Scientist: The target is PilH, a bacterial response regulator involved in twitching motility. Its sequence is: MAAIHTVLIADDSDTQLLHLKSILEAAGYQTITANSGNEAISLSQTLSPDAIMLDIVMEDGDGYKACRTIKKNPETINTPIIMVSSKSNPVDKQWARQLGATDYIVKPYENSEVLEKLQAI

The binder is an antibody Fv, starting from: VH: QVQLVQSGAEVKKPGSSVKVSCKASGGTFSNYAISWVRQAPGQGLEYLGEVIPIYDVTNYNKKFKGRVTITADKSTSTAYMELSSLRSEDTAVYYCARHGISDSGKDIPFAYWGQGTMVTVSS VL: DVVMTQSPLSLPVTLGQPASISCRSSQSRLASQLPLALNWFQQRPGQSPRRLIYKASNRASGVPDRFSGSGSGTDFTLKISRVEAEDVGVYYCMQLVRLPRTFGQGTKLEIK

Modelled complex:
Amino acid sequence: MAAIHTVLIADDSDTQLLHLKSILEAAGYQTITANSGNEAISLSQTLSPDAIMLDIVMEDGDGYKACRTIKKNPETINTPIIMVSSKSNPVDKQWARQLGATDYIVKPYENSEVLEKLQAI
Amino acid sequence: QVQLVQSGAEVKKPGSSVKVSCKASGGTFSNYAISWVRQAPGQGLEYLGEVIPIYDVTNYNKKFKGRVTITADKSTSTAYMELSSLRSEDTAVYYCARHGISDSGKDIPFAYWGQGTMVTVSS
Amino acid sequence: DVVMTQSPLSLPVTLGQPASISCRSSQSRLASQLPLALNWFQQRPGQSPRRLIYKASNRASGVPDRFSGSGSGTDFTLKISRVEAEDVGVYYCMQLVRLPRTFGQGTKLEIK
Repeated sequence: MAAIHTVLIADDSDTQLLHLKSILEAAGYQTITANSGNEAISLSQTLSPDAIMLDIVMEDGDGYKACRTIKKNPETINTPIIMVSSKSNPVDKQWARQLGATDYIVKPYENSEVLEKLQAI
Repeated sequence: QVQLVQSGAEVKKPGSSVKVSCKASGGTFSNYAISWVRQAPGQGLEYLGEVIPIYDVTNYNKKFKGRVTITADKSTSTAYMELSSLRSEDTAVYYCARHGISDSGKDIPFAYWGQGTMVTVSS
Repeated sequence: DVVMTQSPLSLPVTLGQPASISCRSSQSRLASQLPLALNWFQQRPGQSPRRLIYKASNRASGVPDRFSGSGSGTDFTLKISRVEAEDVGVYYCMQLVRLPRTFGQGTKLEIK
């Protein structure tokens, strides 16, 4: 397994995106940022990140659709995806797994939780 | 080797539309983004948008205010760019470009370019 | 949109001498991501663009080793160690870290 160095993070909230970016960069990761599901799909192919973190609720192409799309494309199917969401219901978590997500983080999260999930890949 | 062949030059009147084609050969078509870039005479390069054919996922440069529509036909390995409500400042060479793959399987963005299609908008 | 600014815009060079072109991003918040997807293209007169450099410093297949790219943060440089007559054309940097994808204004290289 190759080590994770570059993480694509996607959230349509600039505030949420900058918060997650600051956590990851403080831990030594390089980040790529996206503001929509469609942008995340495009950048995952273009920049080949080692892992992806997707907020579920986004306007232009939601996180579930983005996860499904990335996991069905042979060029990106093997890239681990962690879903990030304020939704904590077991049904939402199970649906993410069915779409091919590697893991799930519930907002609000602690910095250590983000880093532990990336390290567990 | 991937080759991108574009449709021929067009002369259009203001207010009309143009649809430029980009036919890919020599490789896998569906999995990779096809981007459109234009160049007005004597000017620099400007990104219009892209499509990923297998999912029909598109991204557009908002500068064009929805005047650009980019599509792909997987059965013919052809991408299309349609620009509507043409203005004289839309006179440009329009290029398609495609993401490539190296021999080692690494992604190479904008590796292949079409020959360009001159679109002239005049009355 | 991310603005990429090139300098100089016009570059007359004596045959056999080195050339250097600068490309700079308007957005310092992208400094950590830009090296991942900073590209350089060459457009010879009457031709389509051709990729020279990807990921700031990697030479594309078939590009002579007299071309090199470097830089980090928001500042990037394309160098030609010895300019040849075939190098005449316009050189563009391009960022691929955000949509819309954006090019620099171009640098026109001429032999004087």

Where does it sit on PilH?

Colleague: Over the target helix running from N38 to L47, with the strand around I32 on one side and the stretch from R68 to E75 on the other. Numbering is sequential along each chain, and binder residues are marked heavy or light. These structures and binding effects are all predictions, so experiments might show otherwise.

Scientist: What does light L99K do in the first trial?

Colleague: It is predicted to destabilize the complex severely. Light L99 lies against target E39 and hydrogen-bonds to it through the backbone. Lysine might seem a natural partner for glutamate, but this variant cannot be placed reliably, so a need for leucine's fit is only an inference. The starting design remains the incumbent, our best so far.

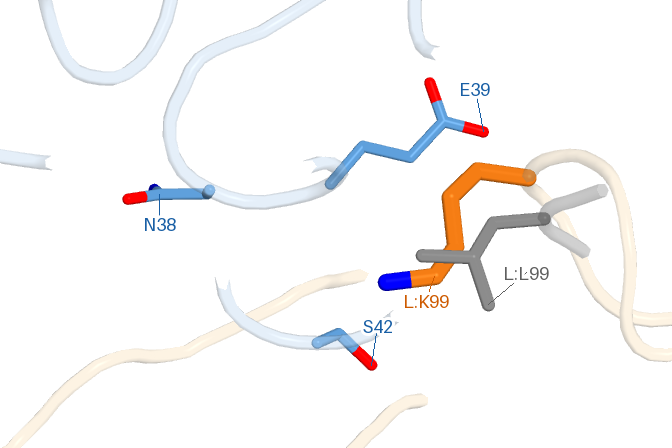
Light L99K beside target N38, E39 and S42, with the old side chain gray, the new one orange and target residues blue. Only one of the repeated predictions is pictured each time, with dashes for its possible hydrogen bonds; a bond that most other predictions lack is treated as absent in the text.

Scientist: And light S32R + light L36F?

Colleague: Computed binding goes down sharply, and the pair is dropped. In the incumbent, light S32 hydrogen-bonds to target E25 and light L36 rests on target I32. The variant has no dependable bound arrangement, and this trial cannot say which mutation is responsible.

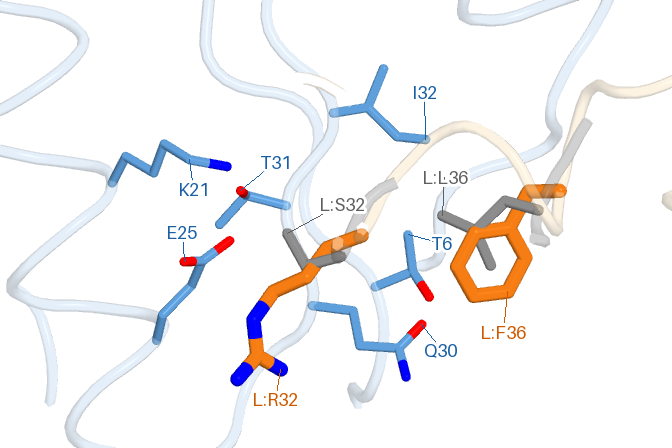
Light S32R + light L36F near target K21, E25, Q30 and I32.

Scientist: How about heavy D107I + light Q33S?

Colleague: That ranks far higher and becomes the incumbent. Heavy D107 holds a negative charge close to target E75, whereas isoleucine nestles against target Q45, T46 and E75. Light Q33 hydrogen-bonds to target T33 and leans on target T31; serine gives up those bonds and only grazes T31. Heavy V57 also gains contact with target I41. Trading charge repulsion for packing is a plausible explanation, though neither mutation is tested alone.

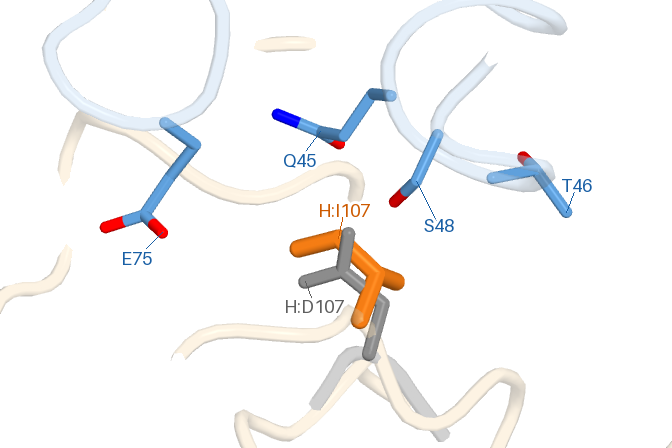
Heavy D107I with target Q45, T46, S48 and E75.

Scientist: What happens with heavy N59R?

Colleague: It is strongly disfavored by the calculation, so asparagine stays. Heavy N59 sits against target N38 and hydrogen-bonds to its backbone. A long, charged arginine may be unable to reproduce that close fit, but there is no trustworthy structure to check.

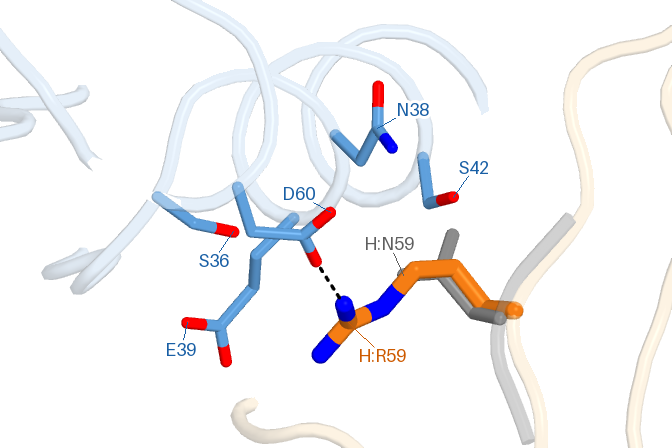
Heavy N59R among target N38, E39, S42 and D60.

Scientist: And heavy H99W + heavy I107Q?

Colleague: Together they are predicted to weaken binding greatly, and neither is kept. Heavy H99 contacts target Q45 and hydrogen-bonds to target T46, while tryptophan only presses on T46. Glutamine at heavy 107 still meets target Q45 and T46 but loses E75. Nearby, heavy Y32 stops packing against target E75, and heavy A33 loses its backbone bond to target Q45. The bulky ring may unsettle its neighbors, although the glutamine could also contribute.

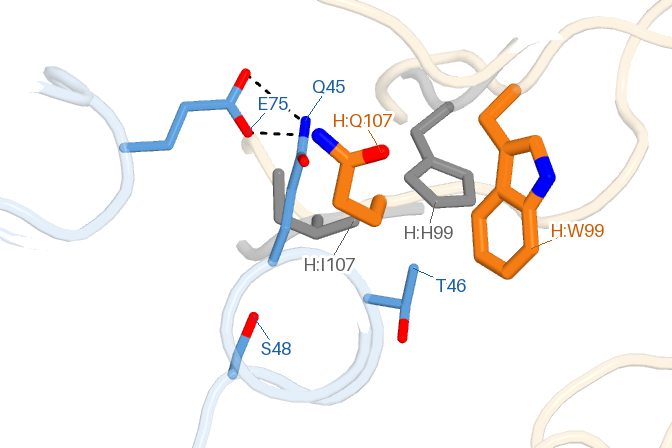
Heavy H99W + heavy I107Q with target Q45, T46 and E75.

Scientist: What about light R101F?

Colleague: It is predicted to stabilize the complex, and it joins the incumbent. The arginine hydrogen-bonds to target S42 and T46; phenylalanine gives up those bonds and lies against target L43 and T46. Heavy I107 loses its contact with target T46 as well. Presumably a ring suits this partly nonpolar patch better than a charge, which is costly to remove from water.

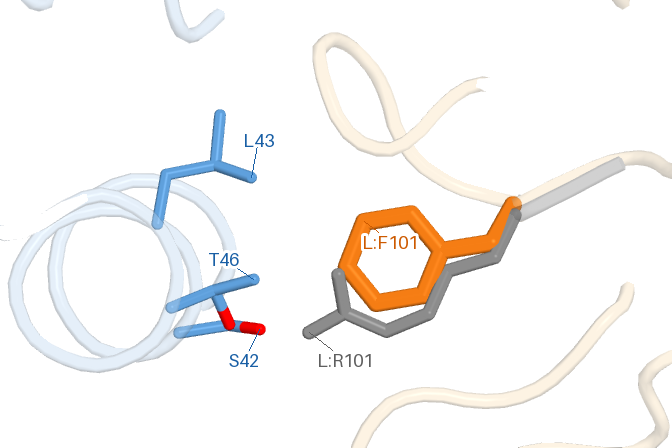
Light R101F beside target S42, L43 and T46.

Scientist: And heavy Y55D?

Colleague: Computed binding goes up, so this is carried forward too. Tyrosine rests against target T69 and K72. Aspartate keeps those contacts, hydrogen-bonds to T69 and forms salt bridges with target R68 and K72. Heavy I54 also gains contact with target K72, while heavy N31 loses contact with target E75. The likely reason is that an acid complements this basic patch.

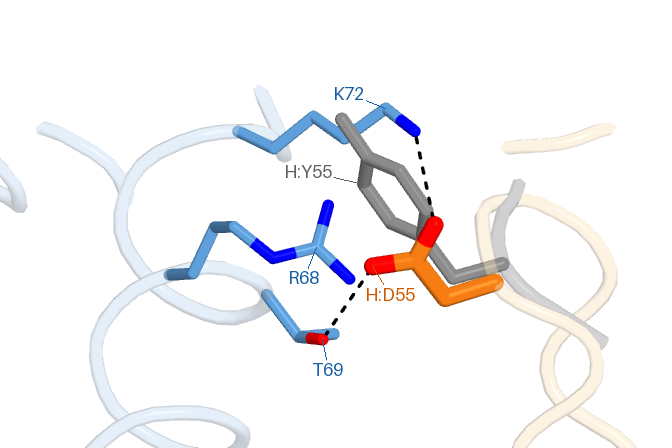
Heavy Y55D with target R68, T69 and K72.

Scientist: What does light A37G do?

Colleague: It ranks about level, and alanine stays. Without the methyl group, this position hardly reaches target L47, but light V97 now meets that leucine, which may compensate.

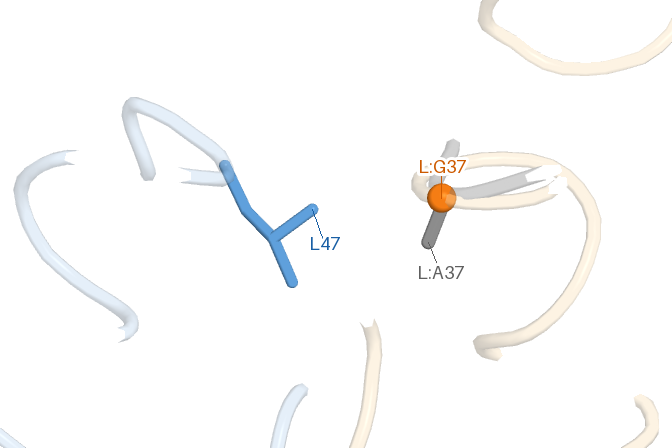
Light A37G next to target L47.

Scientist: How about heavy N31S + light L36N?

Colleague: Computed binding is essentially unchanged, so the incumbent stands. Serine at heavy 31 keeps the backbone bonds to target Q45 and N73 but lets go of P74. Asparagine at light 36 leaves target Q30 and I32 and merely brushes L47. Light S32 loses its bond to target E25, while light R29 reaches target L18 and light L30 reaches target D14 and L17. These gains and losses may cancel.

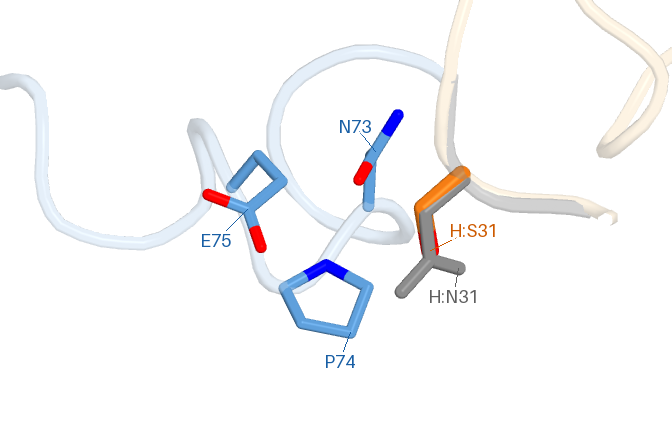
Heavy N31S near target N73, P74 and E75.

Scientist: And light S33E + light A37V?

Colleague: The calculation has no real preference, and the pair is set aside. Where light S33 skims target T31, glutamate lies against target Q30 and T31 and hydrogen-bonds to Q30. It also approaches the negative target E25, perhaps offsetting that gain. Valine at light 37 contacts target L47, as alanine does. Light L36 loses target I32, while light R29 and L30 make the same added contacts as in the previous trial.

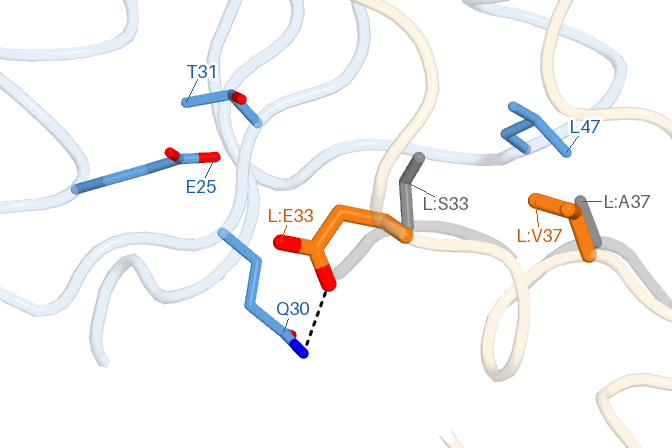
Light S33E + light A37V with target E25, Q30, T31 and L47.

Scientist: What happens with light L36W?

Colleague: Predicted stability stays about the same, and leucine is retained. Leucine touches target Q30 and I32, whereas tryptophan spans target T6, I32 and L47. There seems to be room for a large ring, but little reward.

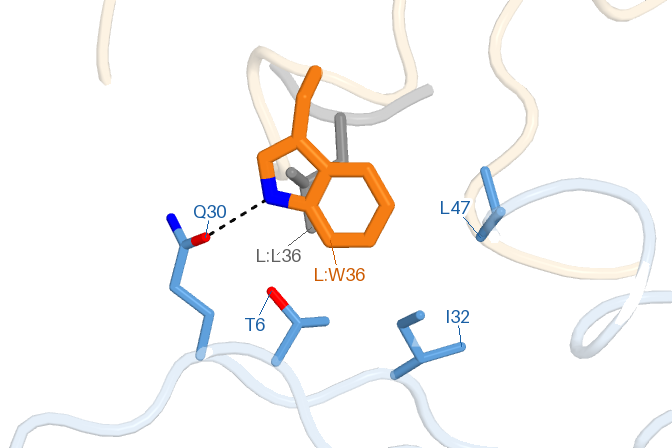
Light L36W among target T6, Q30, I32 and L47.

Scientist: And heavy I101T?

Colleague: It ranks alongside the incumbent without replacing it. Both side chains make only glancing contact with target E75, which probably explains why the change in polarity matters little.

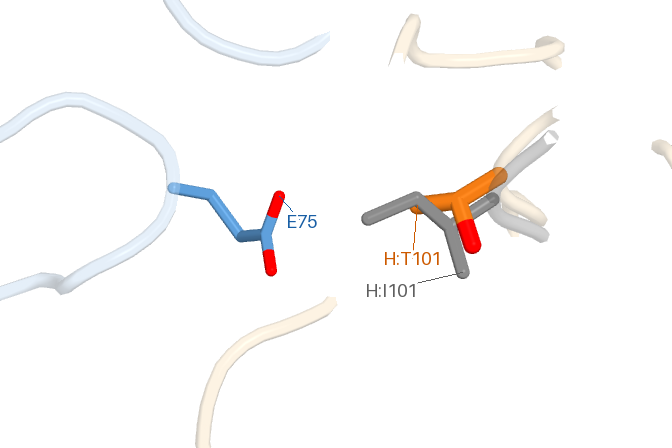
Heavy I101T near target E75.

Scientist: What about light S33A?

Colleague: Computed binding hardly moves, so serine stays. Serine just reaches target T31, and alanine is similarly marginal against target T31 and I32. The hydroxyl appears dispensable.

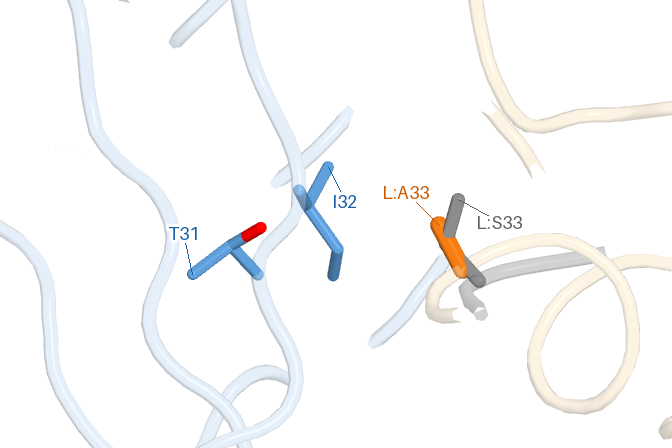
Light S33A beside target T31 and I32.

Scientist: And heavy N31S by itself?

Colleague: It is predicted neither to strengthen nor to weaken binding appreciably, and is not adopted. Serine exchanges contact with target P74 for a further hydrogen bond to target N73. The backbone bonds to target Q45 and N73 persist, and may be what matters here.

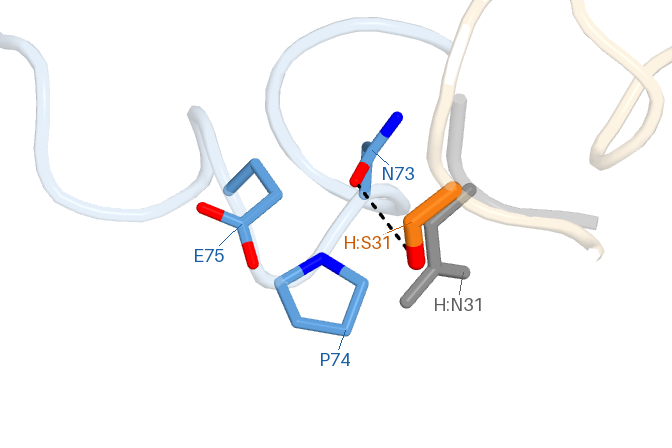
Heavy N31S with target N73, P74 and E75.

Scientist: What does light L36F do by itself?

Colleague: It ranks about the same, leaving the incumbent in place. Phenylalanine keeps leucine's contacts with target Q30 and I32 and adds T6 and L47. Light R29 again meets target L18, and light L30 meets target D14 and L17. The contacts do not explain the lack of gain. This tolerance casts suspicion on light S32R in the earlier pair, although the background has since changed.

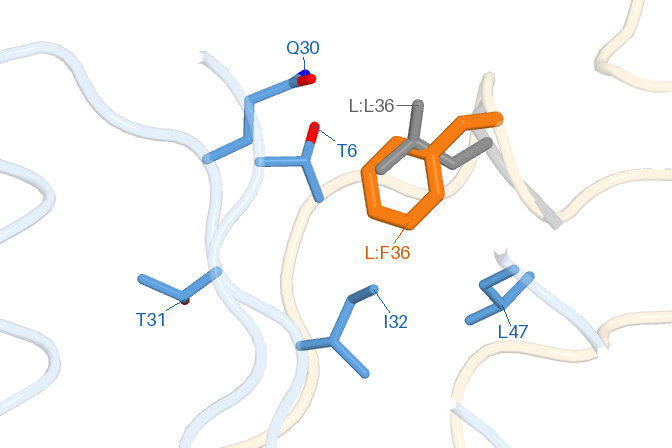
Light L36F among target T6, Q30, I32 and L47.

Scientist: Which design ranks highest overall?

Colleague: The one carrying heavy Y55D + heavy D107I + light Q33S + light R101F. It ranks far above the start, and its interface is predicted with confidence. Its sequence is: VH: QVQLVQSGAEVKKPGSSVKVSCKASGGTFSNYAISWVRQAPGQGLEYLGEVIPIDDVTNYNKKFKGRVTITADKSTSTAYMELSSLRSEDTAVYYCARHGISDSGKIIPFAYWGQGTMVTVSS VL: DVVMTQSPLSLPVTLGQPASISCRSSQSRLASSLPLALNWFQQRPGQSPRRLIYKASNRASGVPDRFSGSGSGTDFTLKISRVEAEDVGVYYCMQLVRLPFTFGQGTKLEIK

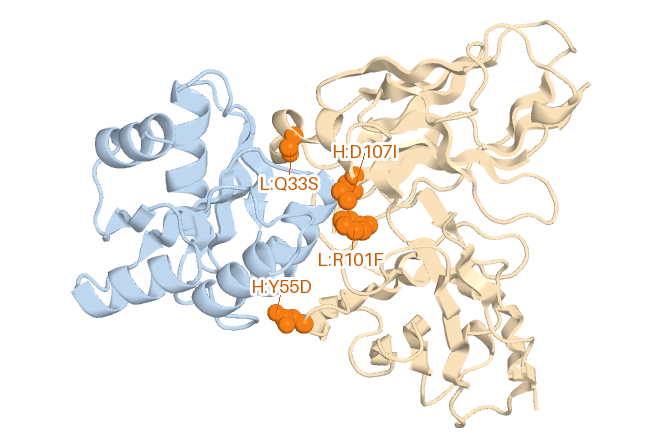
The whole final complex, with the target pale blue, the binder pale orange and side chains that differ from the start as orange spheres.

Scientist: So what does this target want from a binder?

Colleague: The predictions favor nonpolar packing along the central helix, with an aromatic ring at light 101 against target L43 and, judging from paired mutations, isoleucine at heavy 107 against target Q45. They also favor matching the local charge: an acid suits heavy 55, beside target R68 and K72, but seems unsuited to heavy 107, beside target E75.

Around these, the favored design keeps heavy N59 bonded to target N38, heavy H99 to target T46, heavy E50 to target S42 and light S32 to target E25. Light R98 and L99 both engage target E39. The calculation argues against arginine at heavy 59 and lysine at light 99, so a nearby acid is not reason enough to add a positive charge. It also disfavors light S32R + light L36F and heavy H99W + heavy I107Q. Heavy 31 and 101 and light 33, 36 and 37 look more permissive, but the further substitutions tried there bring no predicted gain.